# Mutating a minibinder against a bacterial sorting-domain protein

A phenylalanine marks this binding site, midway along a target strand that pairs with a strand of the starting 88-residue minibinder. The target is the secretion system C-terminal sorting domain-containing protein of Candidatus Sulfopaludibacter sp. SbA4, possibly just one domain of it.

Target sequence: MALRSQLIYISLFLLATTVSTRGQLRPITAPTGQPVVFPSEVVIVSRHGVYPPRINRPQGPFVLHIENRFANHEEVFTLVRDGSTTALLQLTTSRSKARDYAAMDLQPGLYHLQFRNNPKFSVDIAITN

Starting binder: MRIKVRFITPDGVVEKEEDAENVAFFYKGKLYLLRPKDPRSDDADEYIISAFDEDSGDFLGEKPAYPDFDADTGELLIFIFDPDKLFA

All structures here are computed rather than measured, and every verdict on binding is a prediction drawn from a modelled interface. Mutations are always in the binder, and each mutant is made from, and compared with, the best design so far.

## Mutant 1

Would the Arg2 to Lys mutant bind better or worse than the starting design?

Prediction: Neither; about the same. Position 2 lies in the binder's first strand, where neither side chain keeps steady contact with the target. The swap also preserves the positive charge. Arg2 stays.

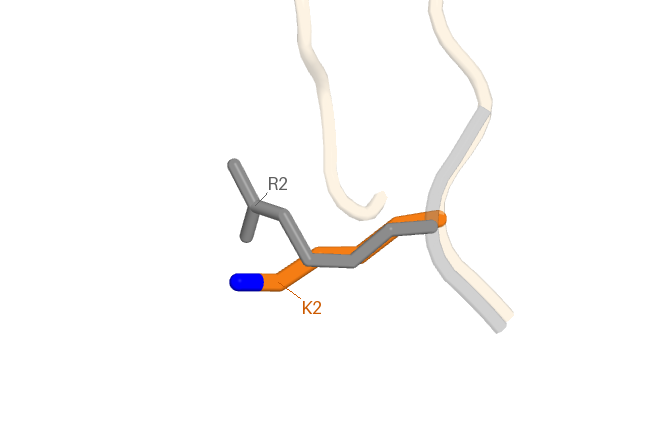
Arg2 to Lys, with the old binder laid onto the new pose, the old side chain gray and the new orange; target residues, blue elsewhere, are too distant to appear. These views use one predicted model apiece and draw its polar contacts as dashes; only those that persist from model to model count as bonds in the text.

## Mutant 2

What happens to binding when the binder carries Glu18 to Tyr?

Prediction: Binding probably stays level. In strand 2, the glutamate only grazes target Pro39. Tyrosine rests against target Val37, Phe38 and Pro39 and hydrogen-bonds to the Val37 backbone. Why these added contacts bring no gain is unclear, and Glu18 stays.

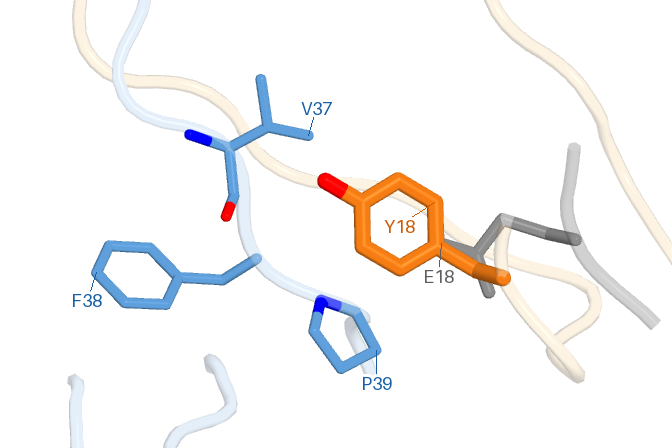
Glu18 to Tyr beside target Val37, Phe38 and Pro39.

## Mutant 3

Do Phe7 to Gln, Lys37 to Gln and Arg40 to Gln leave affinity intact?

Prediction: No, expected affinity drops sharply, and the binder cannot be placed reliably. Beforehand, Phe7 in strand 1 lies against target Val37. Among the binder's loops, Arg40 meets target Tyr51, while Lys37 has no lasting contact. Losing the ring's nonpolar packing may contribute, but no mutation is tested alone.

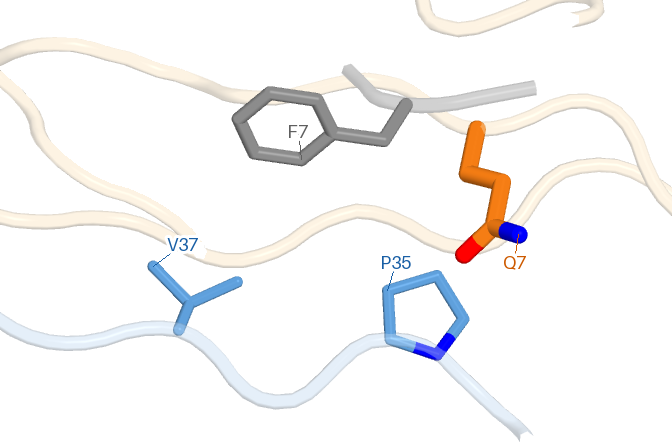
Phe7 to Gln, laid onto the earlier pose, near target Pro35 and Val37.

## Mutant 4

What's the verdict on Phe7 to Arg, Arg35 to Leu, Lys37 to Arg and Phe59 to Lys?

Prediction: Unfavourable, with much weaker modelled binding and no dependable pose. A charge replaces the ring that covers target Val37, and another replaces the loop ring against target Arg99. In strand 4, leucine cannot keep Arg35's salt bridge to target Glu67. Any of these could contribute.

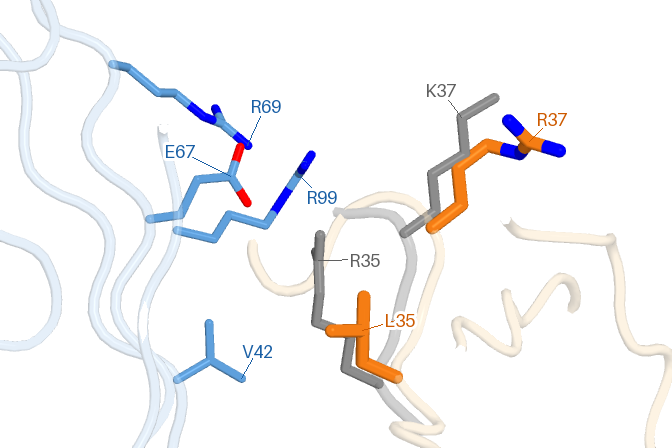
Arg35 to Leu and Lys37 to Arg, with target Val42, Glu67, Arg69 and Arg99.

## Mutant 5

Would a mutant with Val5 to Ile, Val14 to Asp, Glu21 to Pro and Lys85 to Glu bind better or worse?

Prediction: Better, as computed, and all four mutations are carried forward. Only position 14, in strand 2, contacts the target, moving from target Pro35 to Gln34, a polar neighbour that may suit aspartate. Elsewhere, binder Glu18 now reaches target Val37 and binder Phe25 reaches target Pro35, while binder Tyr27 leaves target Gly33. The credit belongs to the set.

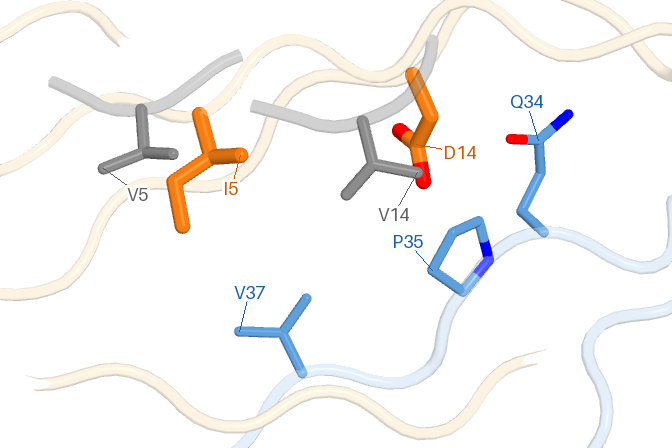
Val14 to Asp and Val5 to Ile, with target Gln34, Pro35 and Val37.

## Mutant 6

What happens to binding with Ala24 to Pro, Phe26 to Met and Phe52 to Met?

Prediction: Binding probably deteriorates greatly, and no convincing complex forms. In binder strand 3, Ala24 and Phe26 make backbone hydrogen bonds to target Phe38 and Val36, respectively. Proline lacks the amide hydrogen used in such pairing, making it a plausible culprit. However, the mutant also loses Phe26's ring against target Phe38 and Val63, and Phe52's against target His65, Arg99 and Tyr101.

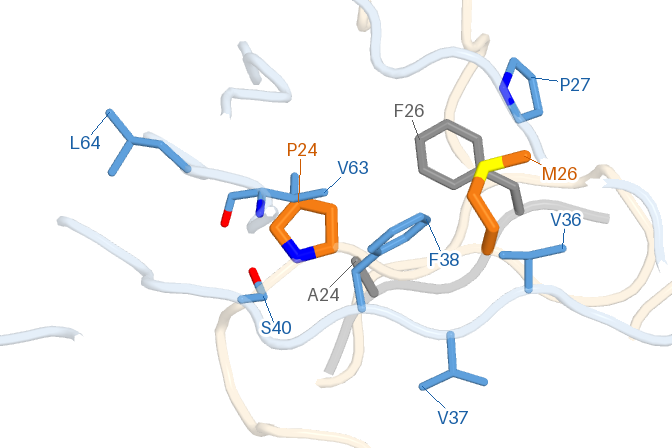
Phe26 to Met and Ala24 to Pro, laid onto the earlier pose, near target Val36, Phe38 and Val63.

## Mutant 7

Is affinity intact after Phe7 to Ala, Arg35 to Leu and Phe52 to His?

Prediction: No, computed affinity falls steeply, leaving the pose uncertain. Alanine is probably too short to cover target Pro35 and Val37 as Phe7 does. Leucine offers target Glu67 no opposite charge, and histidine makes position 52, in strand 5, more polar. Their effects cannot be separated.

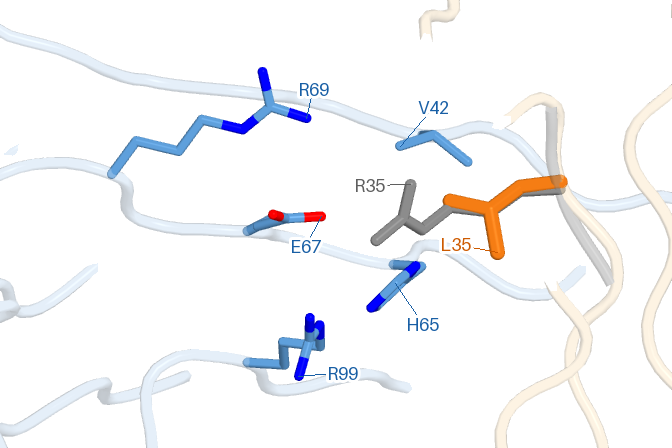
Arg35 to Leu among target Val42, His65, Glu67 and Arg69.

## Mutant 8

What's the verdict on Phe25 to Tyr?

Prediction: Unfavourable, with weaker binding expected. Phe25, in strand 3, sits against target Pro35 and Val37, whereas tyrosine keeps only the Val37 contact. The sole difference is a hydroxyl, which suggests that this nonpolar patch accommodates the extra length or polarity poorly.

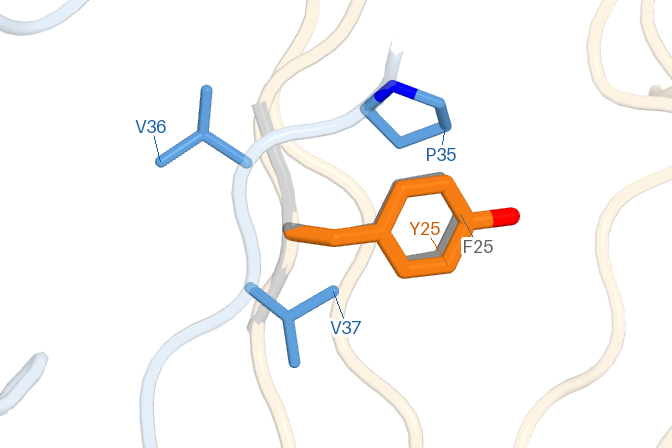
Phe25 to Tyr beside target Pro35, Val36 and Val37.

## Mutant 9

Would a mutant with Phe7 to Ile, Arg35 to Lys and Ser56 to Glu bind the target better or worse than the best design so far?

Prediction: Worse, as modelled. Isoleucine retains target Pro35 but loses Val37. Lysine preserves the salt bridge to target Glu67 but gives up packing against Val42. Loop position 56 trades a backbone hydrogen bond with target Arg22 for a glancing touch on Lys97. These small losses may add up.

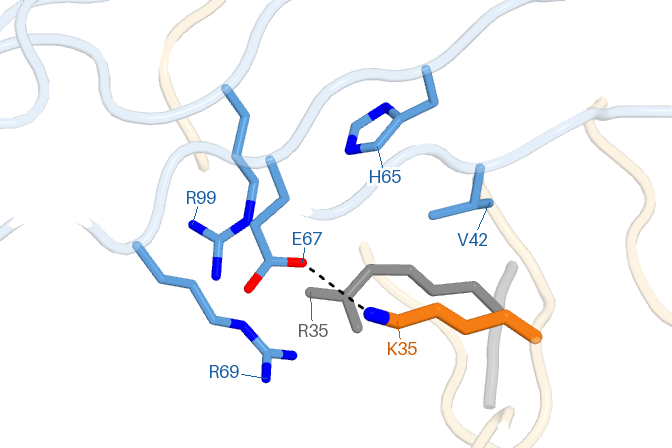
Arg35 to Lys among target Val42, His65, Glu67 and Arg69.

## Mutant 10

What happens to binding when the binder carries Val13 to Glu, Asp55 to Trp and Gly57 to Val?

Prediction: Binding probably improves, and all three mutations are kept. Loop residues Asp55 and Gly57 only skim the target, whereas tryptophan leans on target Arg26 and valine on target Tyr101. Position 13 merely brushes target Gln34 either way. Fuller loop packing is the likeliest explanation, though no single mutation is isolated.

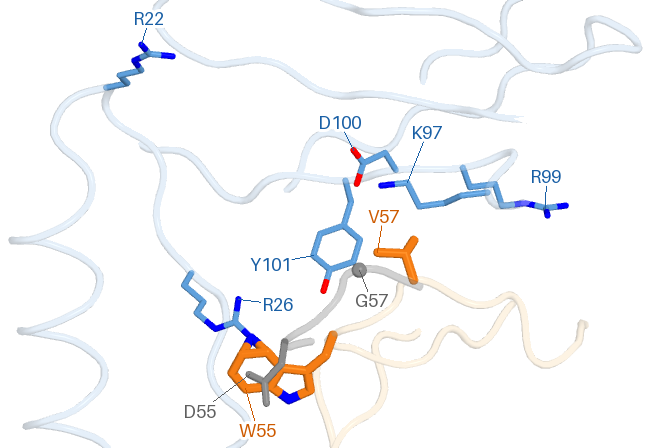
Gly57 to Val and Asp55 to Trp, with target Arg22, Arg26 and Tyr101.

## Mutant 11

Does Phe26 to Pro leave affinity intact?

Prediction: No, expected affinity plunges, and the binder finds no reliable placement. Phe26 lays its ring against target Pro27, Phe38 and Val63 while its backbone pairs with target Val36. Proline has neither an aromatic ring nor a backbone hydrogen-bond donor, so it probably disrupts both roles.

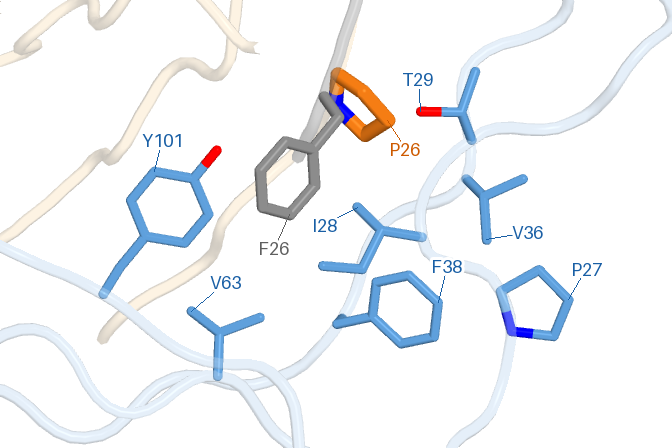
Phe26 to Pro near target Pro27, Val36, Phe38 and Val63.

## Mutant 12

What's the verdict on Glu18 to Lys, Phe25 to Val, Phe26 to Glu and Trp55 to Tyr?

Prediction: Strongly unfavourable in the model, with no trustworthy pose. Strand 3 loses the ring over target Pro35 and Val37, and a carboxylate replaces the ring against target Phe38 and Val63. That seems a poor match for nonpolar surfaces, although the changes at position 18, by target Val37, and position 55, by target Arg26, may also matter.

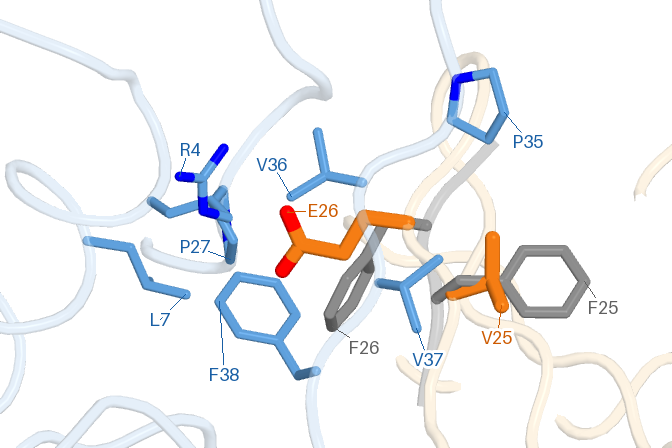
Phe26 to Glu and Phe25 to Val, with target Pro27, Pro35, Val37 and Phe38.

## Mutant 13

Would a mutant with Glu13 to Ala, Val23 to Ile, Lys30 to Glu and Pro39 to Arg bind better or worse?

Prediction: Far worse, as computed, with no clear binding arrangement. Of the original residues, only the binder's loop Pro39 makes firm contact, against target Tyr51. Replacing a rigid proline might reshape that loop, but the contacts do not explain so large a loss.

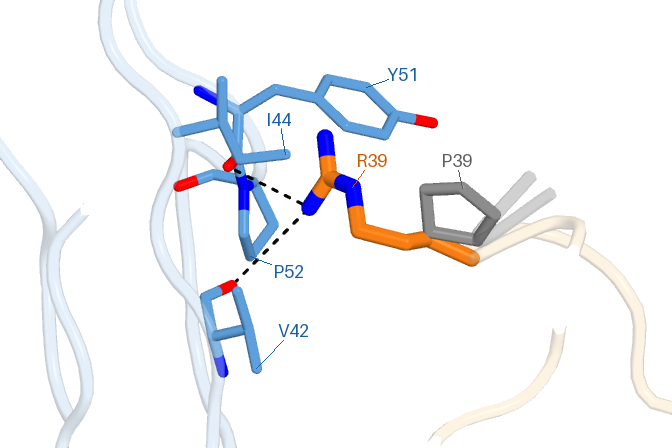
Pro39 to Arg near target Val42, Ile44, Tyr51 and Pro52.

## Mutant 14

What happens to binding with Phe52 to Leu?

Prediction: Binding probably improves, and the mutation is carried forward. In strand 5, Phe52 touches target His65 and Arg99, while leucine touches only Arg99. A smaller nonpolar side chain may fit more comfortably, but the contacts alone do not account for the gain.

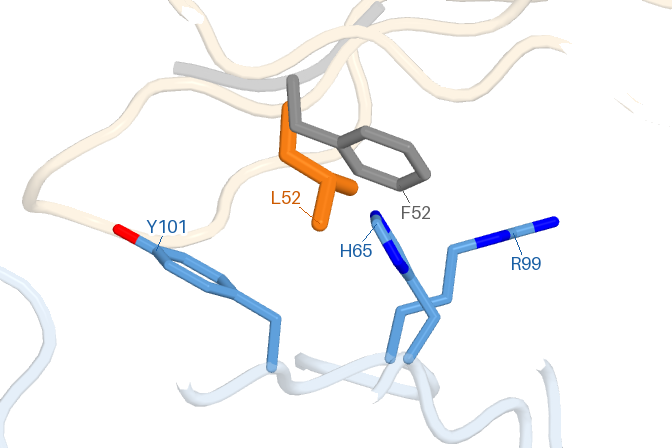
Phe52 to Leu beside target His65, Arg99 and Tyr101.

## Mutant 15

Is affinity intact after Glu13 to Ala, Phe25 to Leu, Tyr27 to Asp and Val57 to Glu?

Prediction: No, modelled affinity drops heavily, and the pose is unresolved. Binder Phe25 and Tyr27 together cover target Gln34, Pro35 and Val37, while binder Val57 meets target Arg22 and Tyr101. Removing both rings and introducing acids plausibly weakens packing in both regions. Position 13 has little contact to lose.

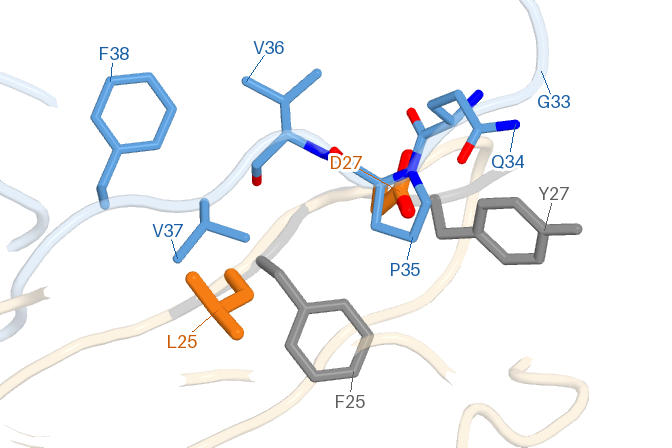
Tyr27 to Asp and Phe25 to Leu, laid onto the earlier pose, along target Gly33 through Phe38.

## Mutant 16

What's the verdict on Leu31 to Gln, Leu33 to Phe, Ser56 to Met and Phe59 to Trp?

Prediction: Unfavourable, with far weaker expected binding and no credible pose. In binder strand 4, Leu31 contacts target His65 and Tyr101, and Leu33 contacts target Val42 and His65. Added polarity at one and bulk at the other may spoil the fit. The larger loop residues, by target Lys97 and Arg99, could share the blame.

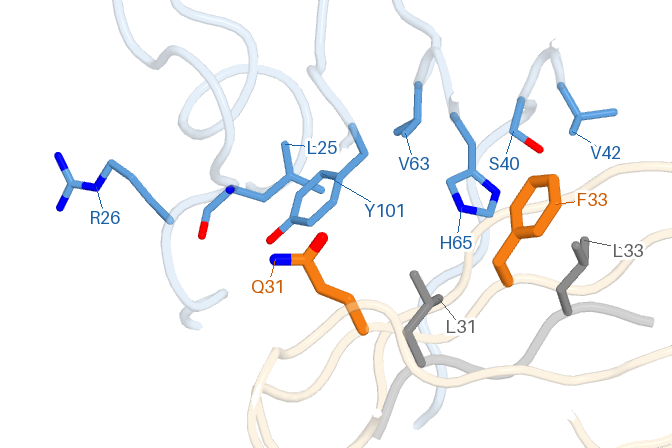
Leu33 to Phe and Leu31 to Gln, with target Val42, His65 and Tyr101.

## Mutant 17

Would a mutant carrying Ala20 to Gly, Ala24 to Glu, Leu33 to Asp and Val57 to Ile bind the target better or worse than the best design so far?

Prediction: Much worse in the model, which yields no dependable complex. Acids replace Ala24, against target Val63, and Leu33, against target Val42 and His65. Burying those charges is probably costly. The other mutations look milder, though neither is tested alone.

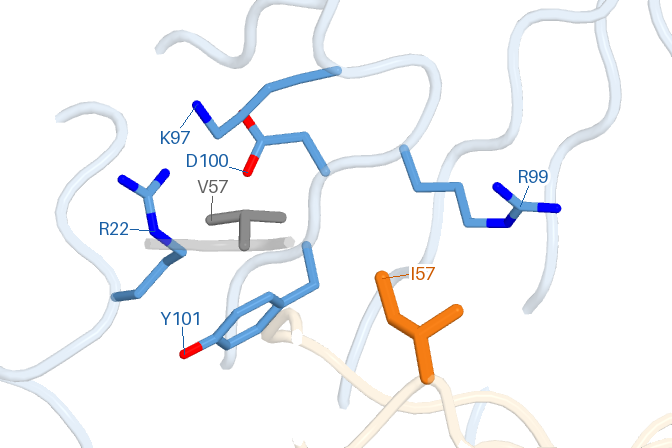
Val57 to Ile, laid onto the earlier pose, near target Arg22, Lys97 and Tyr101.

## Mutant 18

What happens to binding when the binder carries Phe7 to Val, Phe26 to Glu and Asp58 to Glu?

Prediction: Binding probably deteriorates severely. Glu26 retains the backbone hydrogen bond with target Val36 but loses the ring's contacts with target Arg26, Phe38, Val63 and Tyr101. Val7 keeps target Pro35 but loses Val37, and position 58 has no steady contact either way. Strand pairing alone appears insufficient without the surrounding packing.

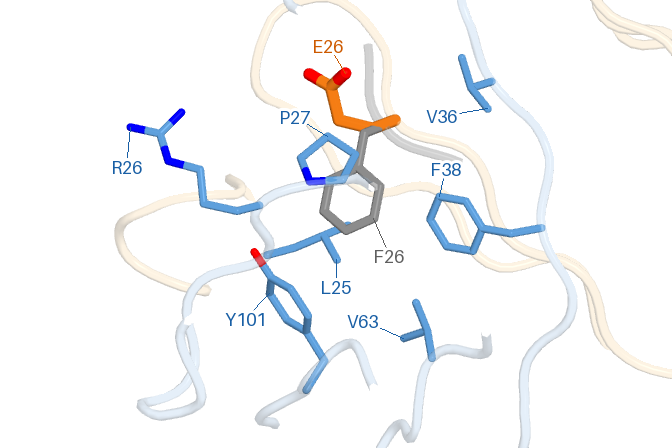
Phe26 to Glu among target Arg26, Val36, Phe38, Val63 and Tyr101.

## The resulting design

The overall best is mutant 14, which also carries the mutations of mutants 5 and 10. It is predicted to bind far better than the starting design, with a confidently modelled interface.

Final binder: MRIKIRFITPDGEDEKEEDAPNVAFFYKGKLYLLRPKDPRSDDADEYIISALDEWSVDFLGEKPAYPDFDADTGELLIFIFDPDELFA

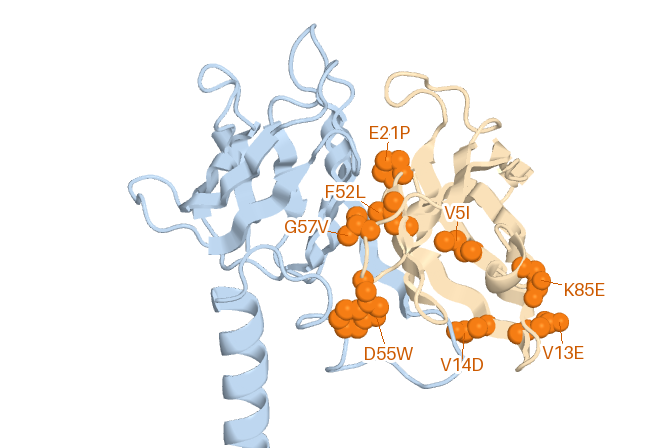
The final complex, with the target pale blue, the binder pale orange and side chains that differ from the start as orange spheres.

## What this target wants

The predictions favour a binder strand whose Asn22, Ala24 and Phe26 pair with the backbones of target Ser40, Phe38 and Val36. Single mutations support phenylalanine at binder position 25, over target Pro35 and Val37, and at 26, against target Phe38 and Val63. They also favour leucine over phenylalanine at 52, beside target Arg99.

Combined mutations give more tentative guidance. They favour keeping binder Phe7 and Tyr27 near target Pro35, a small residue at 24, leucines at 31 and 33 around target His65, and Arg35 against target Val42. They also favour more nonpolar bulk at loop positions 55 and 57. In the final model, binder Trp55 meets target Gly23, Val57 meets target Arg22 and Tyr101, and neighbouring Glu54 forms a salt bridge with target Arg26.

The predictions argue against proline in the pairing strand, charged residues on the nonpolar contact surfaces, and even an added hydroxyl at binder position 25.